# Mutating a minibinder against a Bifidobacterium XRE family regulator

The target was an XRE family transcriptional regulator from Bifidobacterium, possibly a single domain of it.

Target sequence: MTYENPVKDITTERIAELLKQRSITQMQYAEVLNVSQPVVSDKLAGKIVFTSKDIKKTAISLGVTTDYLFGLTDDANVIGKESYL

Starting binder sequence: SLSRREIYELMLEGARKAKESGEESLTYESRGIIFYINPGYISAEESDDADEEPEEDPQDILKEITGIPAVDREDIDELIALLEERVREA

All structures and mutation effects were inferred by computation, not measured.

## 1. Y36F+Q59K

Y36F+Q59K ranked worse than the starting sequence, which remained the working design. Binder Tyr36, on strand 2, had rested against target Val39 and Ile48, and binder Gln59, on helix 2, against target Asn34 and Val35. The mutant could not be placed reliably, so either the lost hydroxyl or the added positive charge may have been responsible.

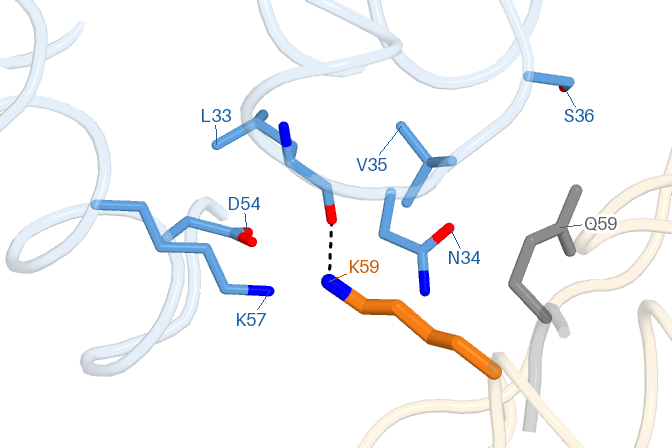
Q59K near target Asn34, Val35 and Lys57, with the old side chain gray, the new one orange and target residues blue. Here and below, any dashes link polar atoms that lie close in one sampled model; the text follows the consensus of the predictions, so the two can differ.

## 2. I37S+E52D

I37S+E52D came out ahead in the prediction and became the working design. Neither binder position, 37 on strand 2 or 52 in a loop, touched the target consistently before or after. Elsewhere, binder Tyr41 gained packing against target Asp42, while binder Ser43 lost its hydrogen bond to the backbone of target Ser36. These shifts did not clearly explain the gain.

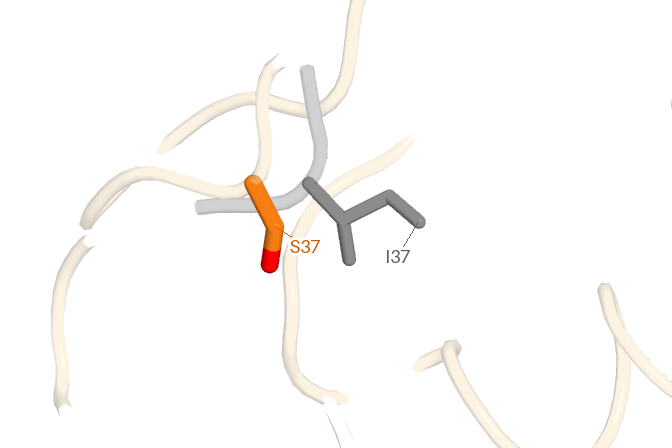
I37S, with no target residue near enough to be drawn.

## 3. S43V+D48S

With S43V+D48S, the modelled interface deteriorated sharply. Binder Ser43, on strand 3, had only grazed target Val39, but the binder's loop residue Asp48 had lain against target Thr51 and Ser52, hydrogen bonding to the latter's side chain and backbone. A shorter, neutral serine might not sustain those bonds, although no dependable pose emerged and the valine could also have contributed.

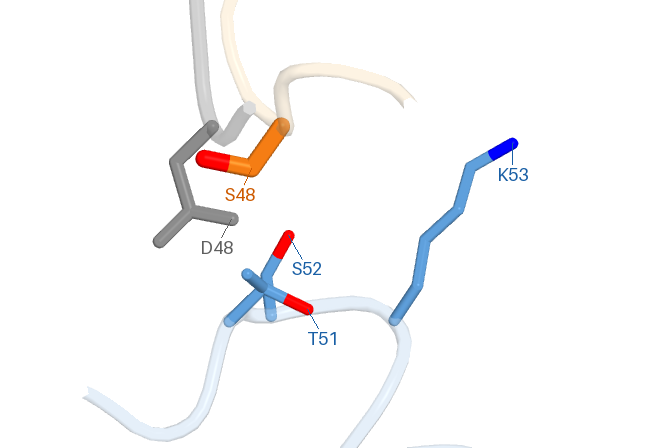
D48S beside target Thr51, Ser52 and Lys53.

## 4. S43F+K63E

S43F+K63E was predicted to be severely damaging. Binder Lys63, on helix 2, had hydrogen bonded to target Asn34, and glutamate cannot replace it as a donor. Phenylalanine meanwhile put a large ring where a small serine had sat beside target Val39. Either change could explain why the binder's position became uncertain.

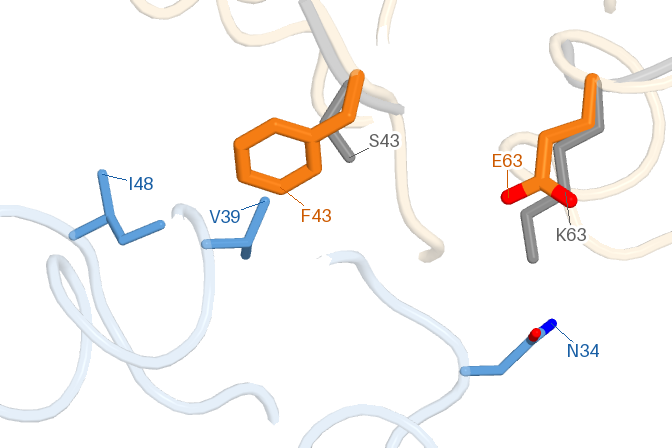
S43F+K63E laid onto the earlier design's pose, with target Asn34, Val39 and Ile48.

## 5. Y36F+E46D

Computed binding went down steeply for Y36F+E46D, leaving no trustworthy pose. Binder Tyr36 had contacted target Ile48, and binder Glu46, on strand 3, had formed a salt bridge with target Lys53. The mutations preserved the ring and the charge, which suggested that the tyrosine's hydroxyl, the glutamate's reach, or both mattered.

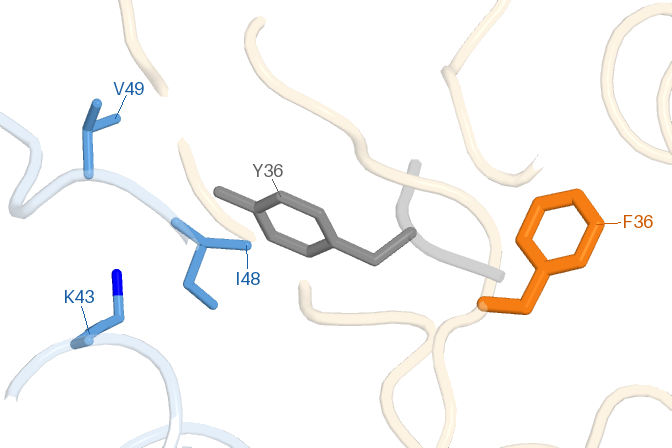
Y36F overlaid on the earlier pose, near target Lys43, Ile48 and Val49.

## 6. Y36E+D57Y

Y36E+D57Y fell far behind the working design in the prediction. A carboxylate replaced the binder ring next to hydrophobic target Ile48, probably a poor match. In a binder loop, bulky tyrosine replaced Asp57, which had hydrogen bonded to target Asn34. The complex was too uncertain to reveal any new contacts.

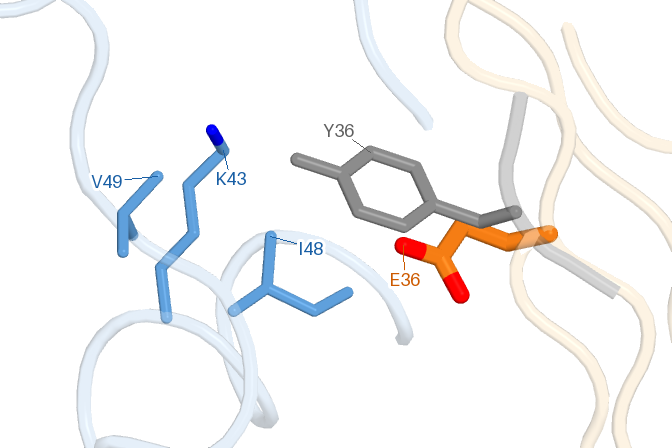
Y36E alongside target Lys43, Ile48 and Val49.

## 7. Y36N+D48S

The mutant Y36N+D48S ranked far worse and had no well-defined placement. Asparagine offers much less nonpolar surface to target Ile48 than binder Tyr36 did, and serine removed the carboxylate that had engaged target Ser52. Both mutants containing D48S had now fared very poorly, though neither isolated it.

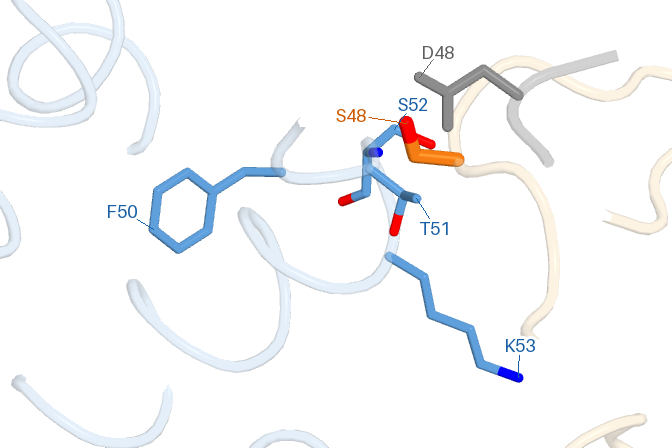
D48S superimposed on the earlier pose, with target Phe50 through Lys53.

## 8. Y41V+E45Y

Y41V+E45Y made the modelled interface deteriorate greatly. On binder strand 3, Tyr41 had covered target Pro38, Val39 and Asp42 and hydrogen bonded to that aspartate. Binder Glu45 had touched target Val35 and formed a salt bridge with target Lys43, despite lying near the like charge of target Asp54. Valine cannot supply that hydrogen bond, nor tyrosine the salt bridge, which may be why no credible pose remained.

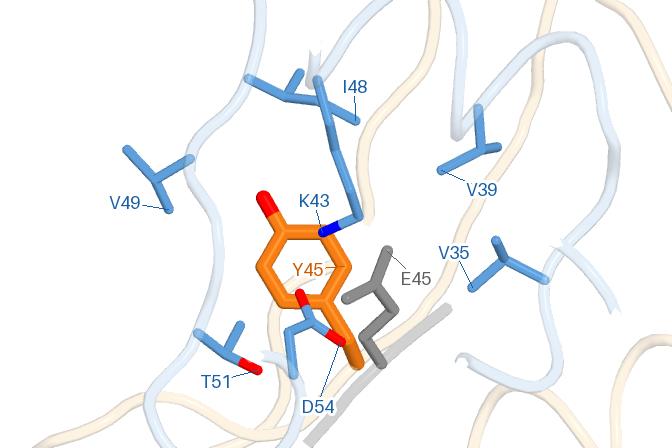
E45Y among target Val35, Val39, Lys43 and Asp54.

## 9. Y41F+S43M

Y41F+S43M was predicted to be highly damaging. Phenylalanine retained the ring of binder Tyr41 but lacked the hydroxyl for bonding to target Asp42, while methionine added bulk near target Val39. The binder could not be positioned with confidence, and the two effects could not be separated.

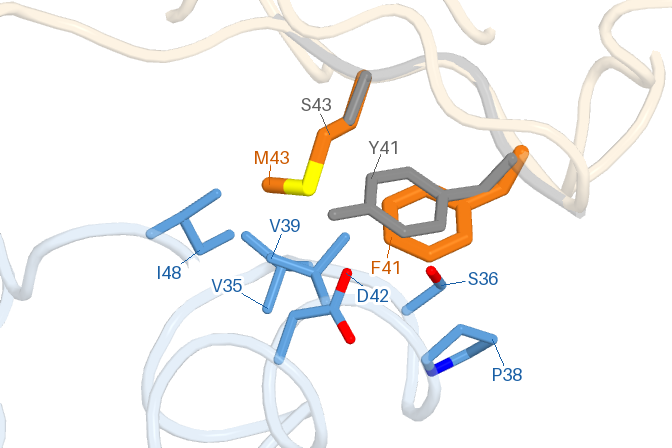
Y41F+S43M laid onto the earlier pose, near target Pro38, Val39 and Asp42.

## 10. E45W+D57Q

For E45W+D57Q, computed binding went down. Binder Trp45 settled against target Val39 and Ile48, giving up the glutamate's contact with target Val35 and salt bridge to target Lys43. Binder Gln57 kept a hydrogen bond to target Asn34, but binder Asp60 lost its own, and binder Pro69 now met target Val35. The new nonpolar packing apparently did not repay the lost polar interactions.

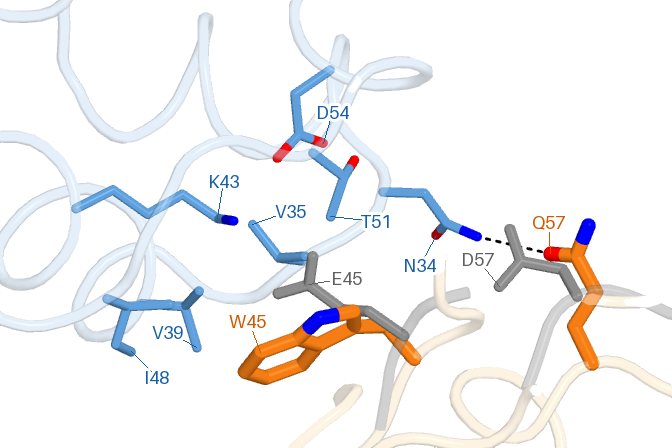
E45W+D57Q with target Asn34, Val39, Lys43 and Ile48.

## 11. E46R+D57S

E46R+D57S ranked much worse, with no reliable arrangement of the two chains. Arginine reversed the charge of binder Glu46, plausibly turning attraction to target Lys53 into repulsion. Serine at binder position 57 may also have been too short to reach target Asn34.

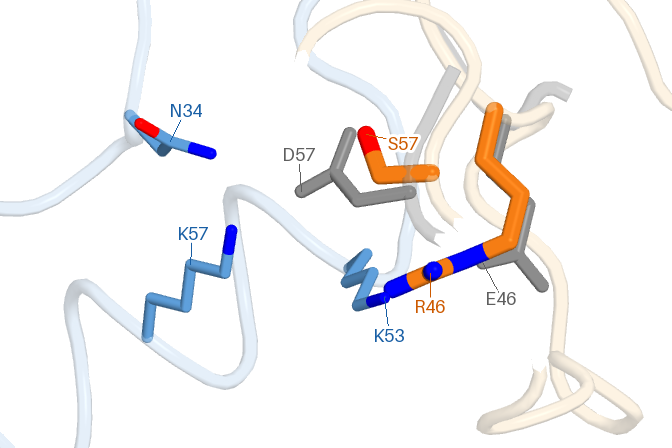
E46R+D57S overlaid on the earlier pose, beside target Asn34, Lys53 and Lys57.

## 12. D57N+Q59N

With D57N+Q59N, the modelled interface improved greatly, and both mutations joined the working design. Binder Asn57 leaned on target Asn34 where aspartate had hydrogen bonded to it. Binder Gln59 had only packed against that residue, whereas Asn59 also hydrogen bonded to it and contacted target Val35. Farther along, binder Ser47 and Asp48 each gained a backbone-mediated hydrogen bond with target Lys53. Compact, neutral amides may have let the binder seat more closely, but neither mutation could be credited alone.

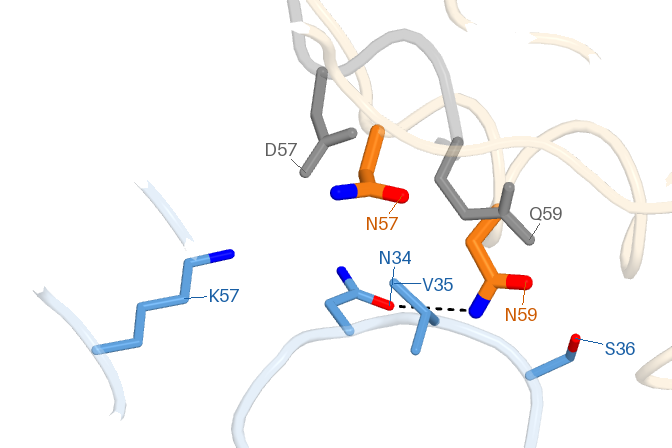
D57N+Q59N near target Asn34, Val35, Ser36 and Lys57.

## 13. Y36D+D48N

Y36D+D48N came out far behind in the prediction and yielded no convincing pose. Aspartate put a charge where binder Tyr36 had covered target Val39 and Ile48. Binder Asp48 had bonded to target Ser52 and Lys53; asparagine has a similar shape but is uncharged and trades one acceptor oxygen for a donor, which may suit backbone NH groups less well.

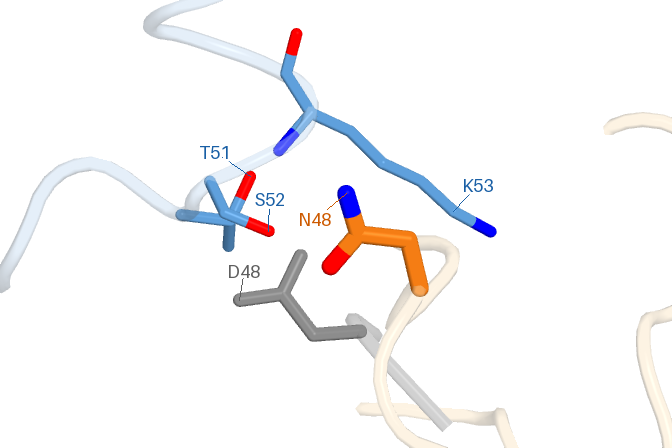
D48N superimposed on the earlier pose, with target Thr51, Ser52 and Lys53.

## 14. D48Q+N59I

D48Q+N59I sent computed binding sharply down. Binder Gln48 merely brushed target Lys53, losing the aspartate's hydrogen bond network. Binder Ile59 lay against target Asn34, Val35 and Ser36 but lacked the asparagine's hydrogen bond, and binder Asn57 and Asp60 also let go of target Asn34. Losing polar contacts at both sites probably explained the drop.

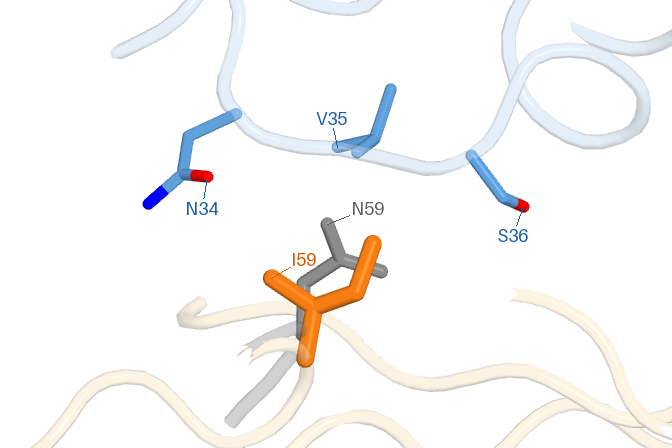
N59I beside target Asn34, Val35 and Ser36.

## 15. E45P+N57E

E45P+N57E was predicted to be very damaging, and the binding geometry was unresolved. Proline removed the binder's charged partner for target Lys43 and, lacking a backbone NH, may have distorted strand 3. Glutamate also placed a longer, charged side chain where binder Asn57 had met target Asn34.

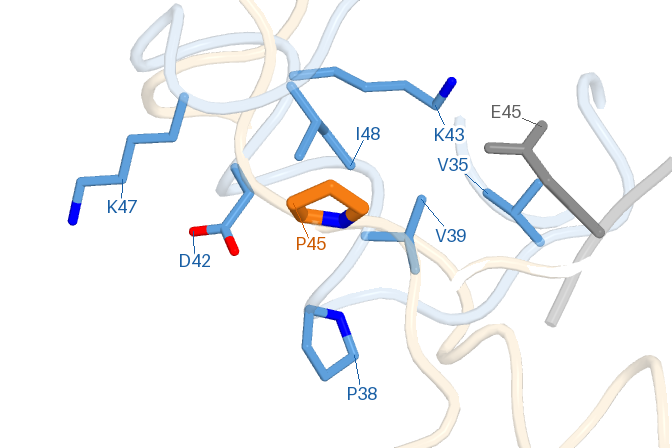
E45P laid onto the earlier pose, among target Val35, Val39 and Lys43.

## 16. I68K+A81E

I68K+A81E was predicted to be advantageous and was carried into the working design. Binder positions 68, in a loop, and 81, on helix 3, made no persistent target contact in either version. However, binder Ser25, Asn38 and Pro39 newly gathered against target Tyr3. The effect was presumably indirect, and the contacts did not show how it arose.

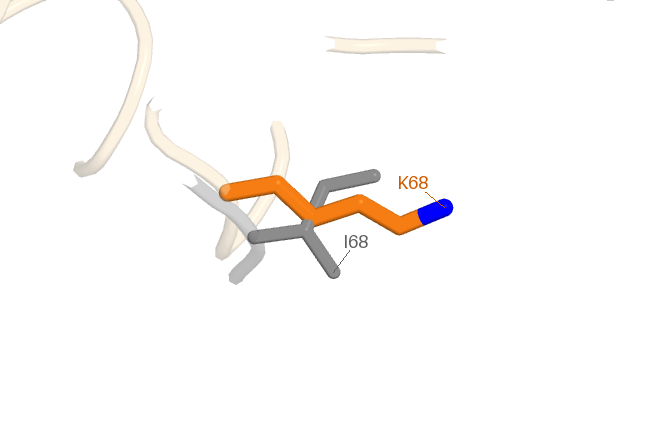
I68K, with no target residue close enough to appear.

## 17. S43Y+S47N

The modelled interface deteriorated markedly with S43Y+S47N. In the working design, binder Ser43 hydrogen bonded to target Ser36; Tyr43 instead spread over target Val35, Val39, Lys43 and Ile48. The binder's loop position 47 lost its backbone hydrogen bond to target Lys53, although binder Glu46 gained packing there. Binder Ser25 and Asn38 parted from target Tyr3, and binder Tyr36 from target Val39, so the new ring may have been accommodated at the expense of other contacts.

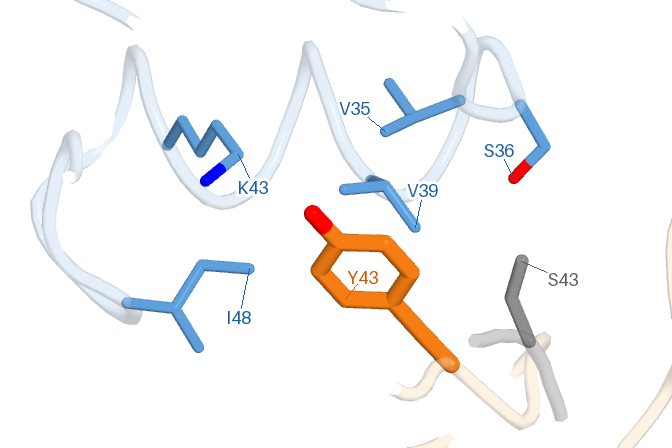
S43Y with target Val35, Ser36, Val39, Lys43 and Ile48.

## 18. S47D+N59S

S47D+N59S ranked far worse and could not be located confidently on the target. Binder Ser47 had made a backbone hydrogen bond with target Lys53, so aspartate might have acted by reshaping the loop. Serine at binder position 59 offered less surface to target Asn34 and Val35 than asparagine had.

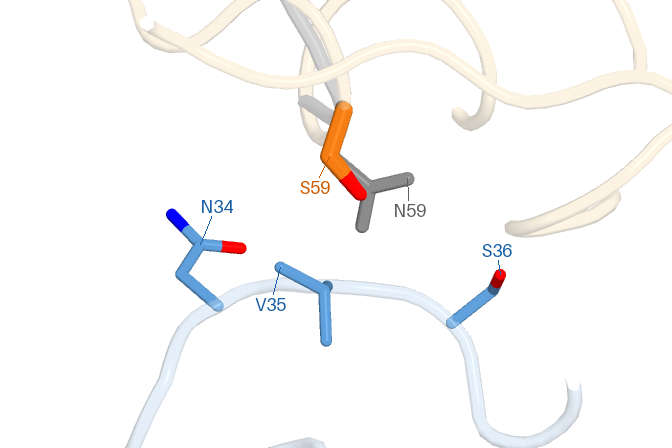
N59S overlaid on the earlier pose, near target Asn34, Val35 and Ser36.

## 19. E45K+D48Q

Computed binding went down heavily with E45K+D48Q, and no firm pose was found. Lysine at binder position 45 might have complemented target Asp54, but it would also face target Lys43, the glutamate's former partner. Glutamine again removed the binder carboxylate that had engaged target Ser52 and Lys53, so the charge reversal could not be blamed alone.

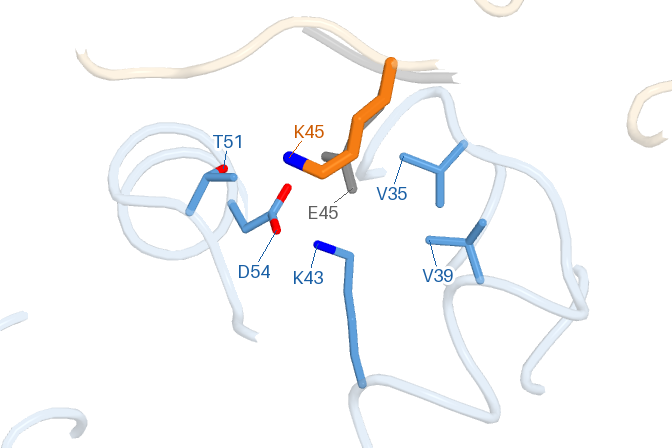
E45K superimposed on the earlier pose, with target Val35, Lys43 and Asp54.

## What this target wants from a binder

The best design carried I37S+E52D+D57N+Q59N+I68K+A81E. It ranked far better than the start, and its interface was predicted with confidence.

Final binder sequence: SLSRREIYELMLEGARKAKESGEESLTYESRGIIFYSNPGYISAEESDDADDEPEENPNDILKEITGKPAVDREDIDELIELLEERVREA

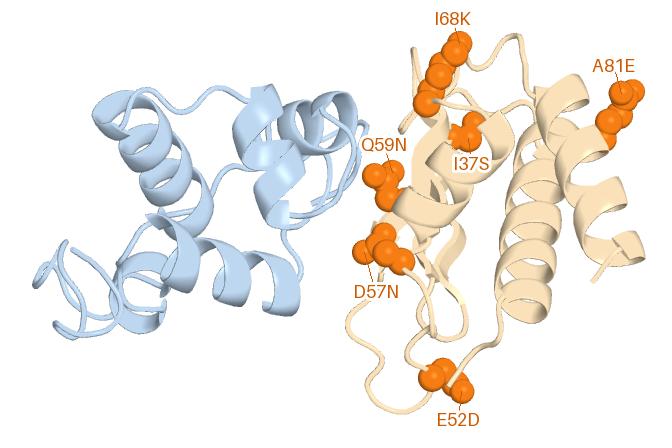
The whole final complex, with the target pale blue, the binder pale orange and side chains that differ from the start as orange spheres.

The predictions favored aromatic residues over the target's nonpolar patch: binder Tyr36 on target Val39 and Ile48, and binder Tyr41 on target Pro38 and Val39, with a hydrogen bond to target Asp42. Nearby, they favored a small serine at binder position 43, bonded to target Ser36.

They also favored acidic side chains of suitable length. Binder Glu45 paired with target Lys43, and binder Glu46 and Glu53 with target Lys53. Binder Asp48, supported by its neighbor Ser47, held the target segment from Thr51 to Lys53.

Around target Asn34 and Val35, the preferred binder combination was the neutral amides Asn57 and Asn59, alongside the hydrogen-bonding Asp60. Further packing came from binder Ser25, Asn38 and Pro39 on target Tyr3, and binder Ala70 on target Pro38. Mutations outside the contact surface also improved the prediction, for unclear reasons.

The predictions disfavored mutants that replaced either interface tyrosine, even with phenylalanine, enlarged binder Ser43, or altered the binder's acids at 45, 46 and 48. Exchanging polar contacts for hydrophobic bulk also ranked worse. Because every mutant carried two mutations, these preferences for individual positions remained inferences.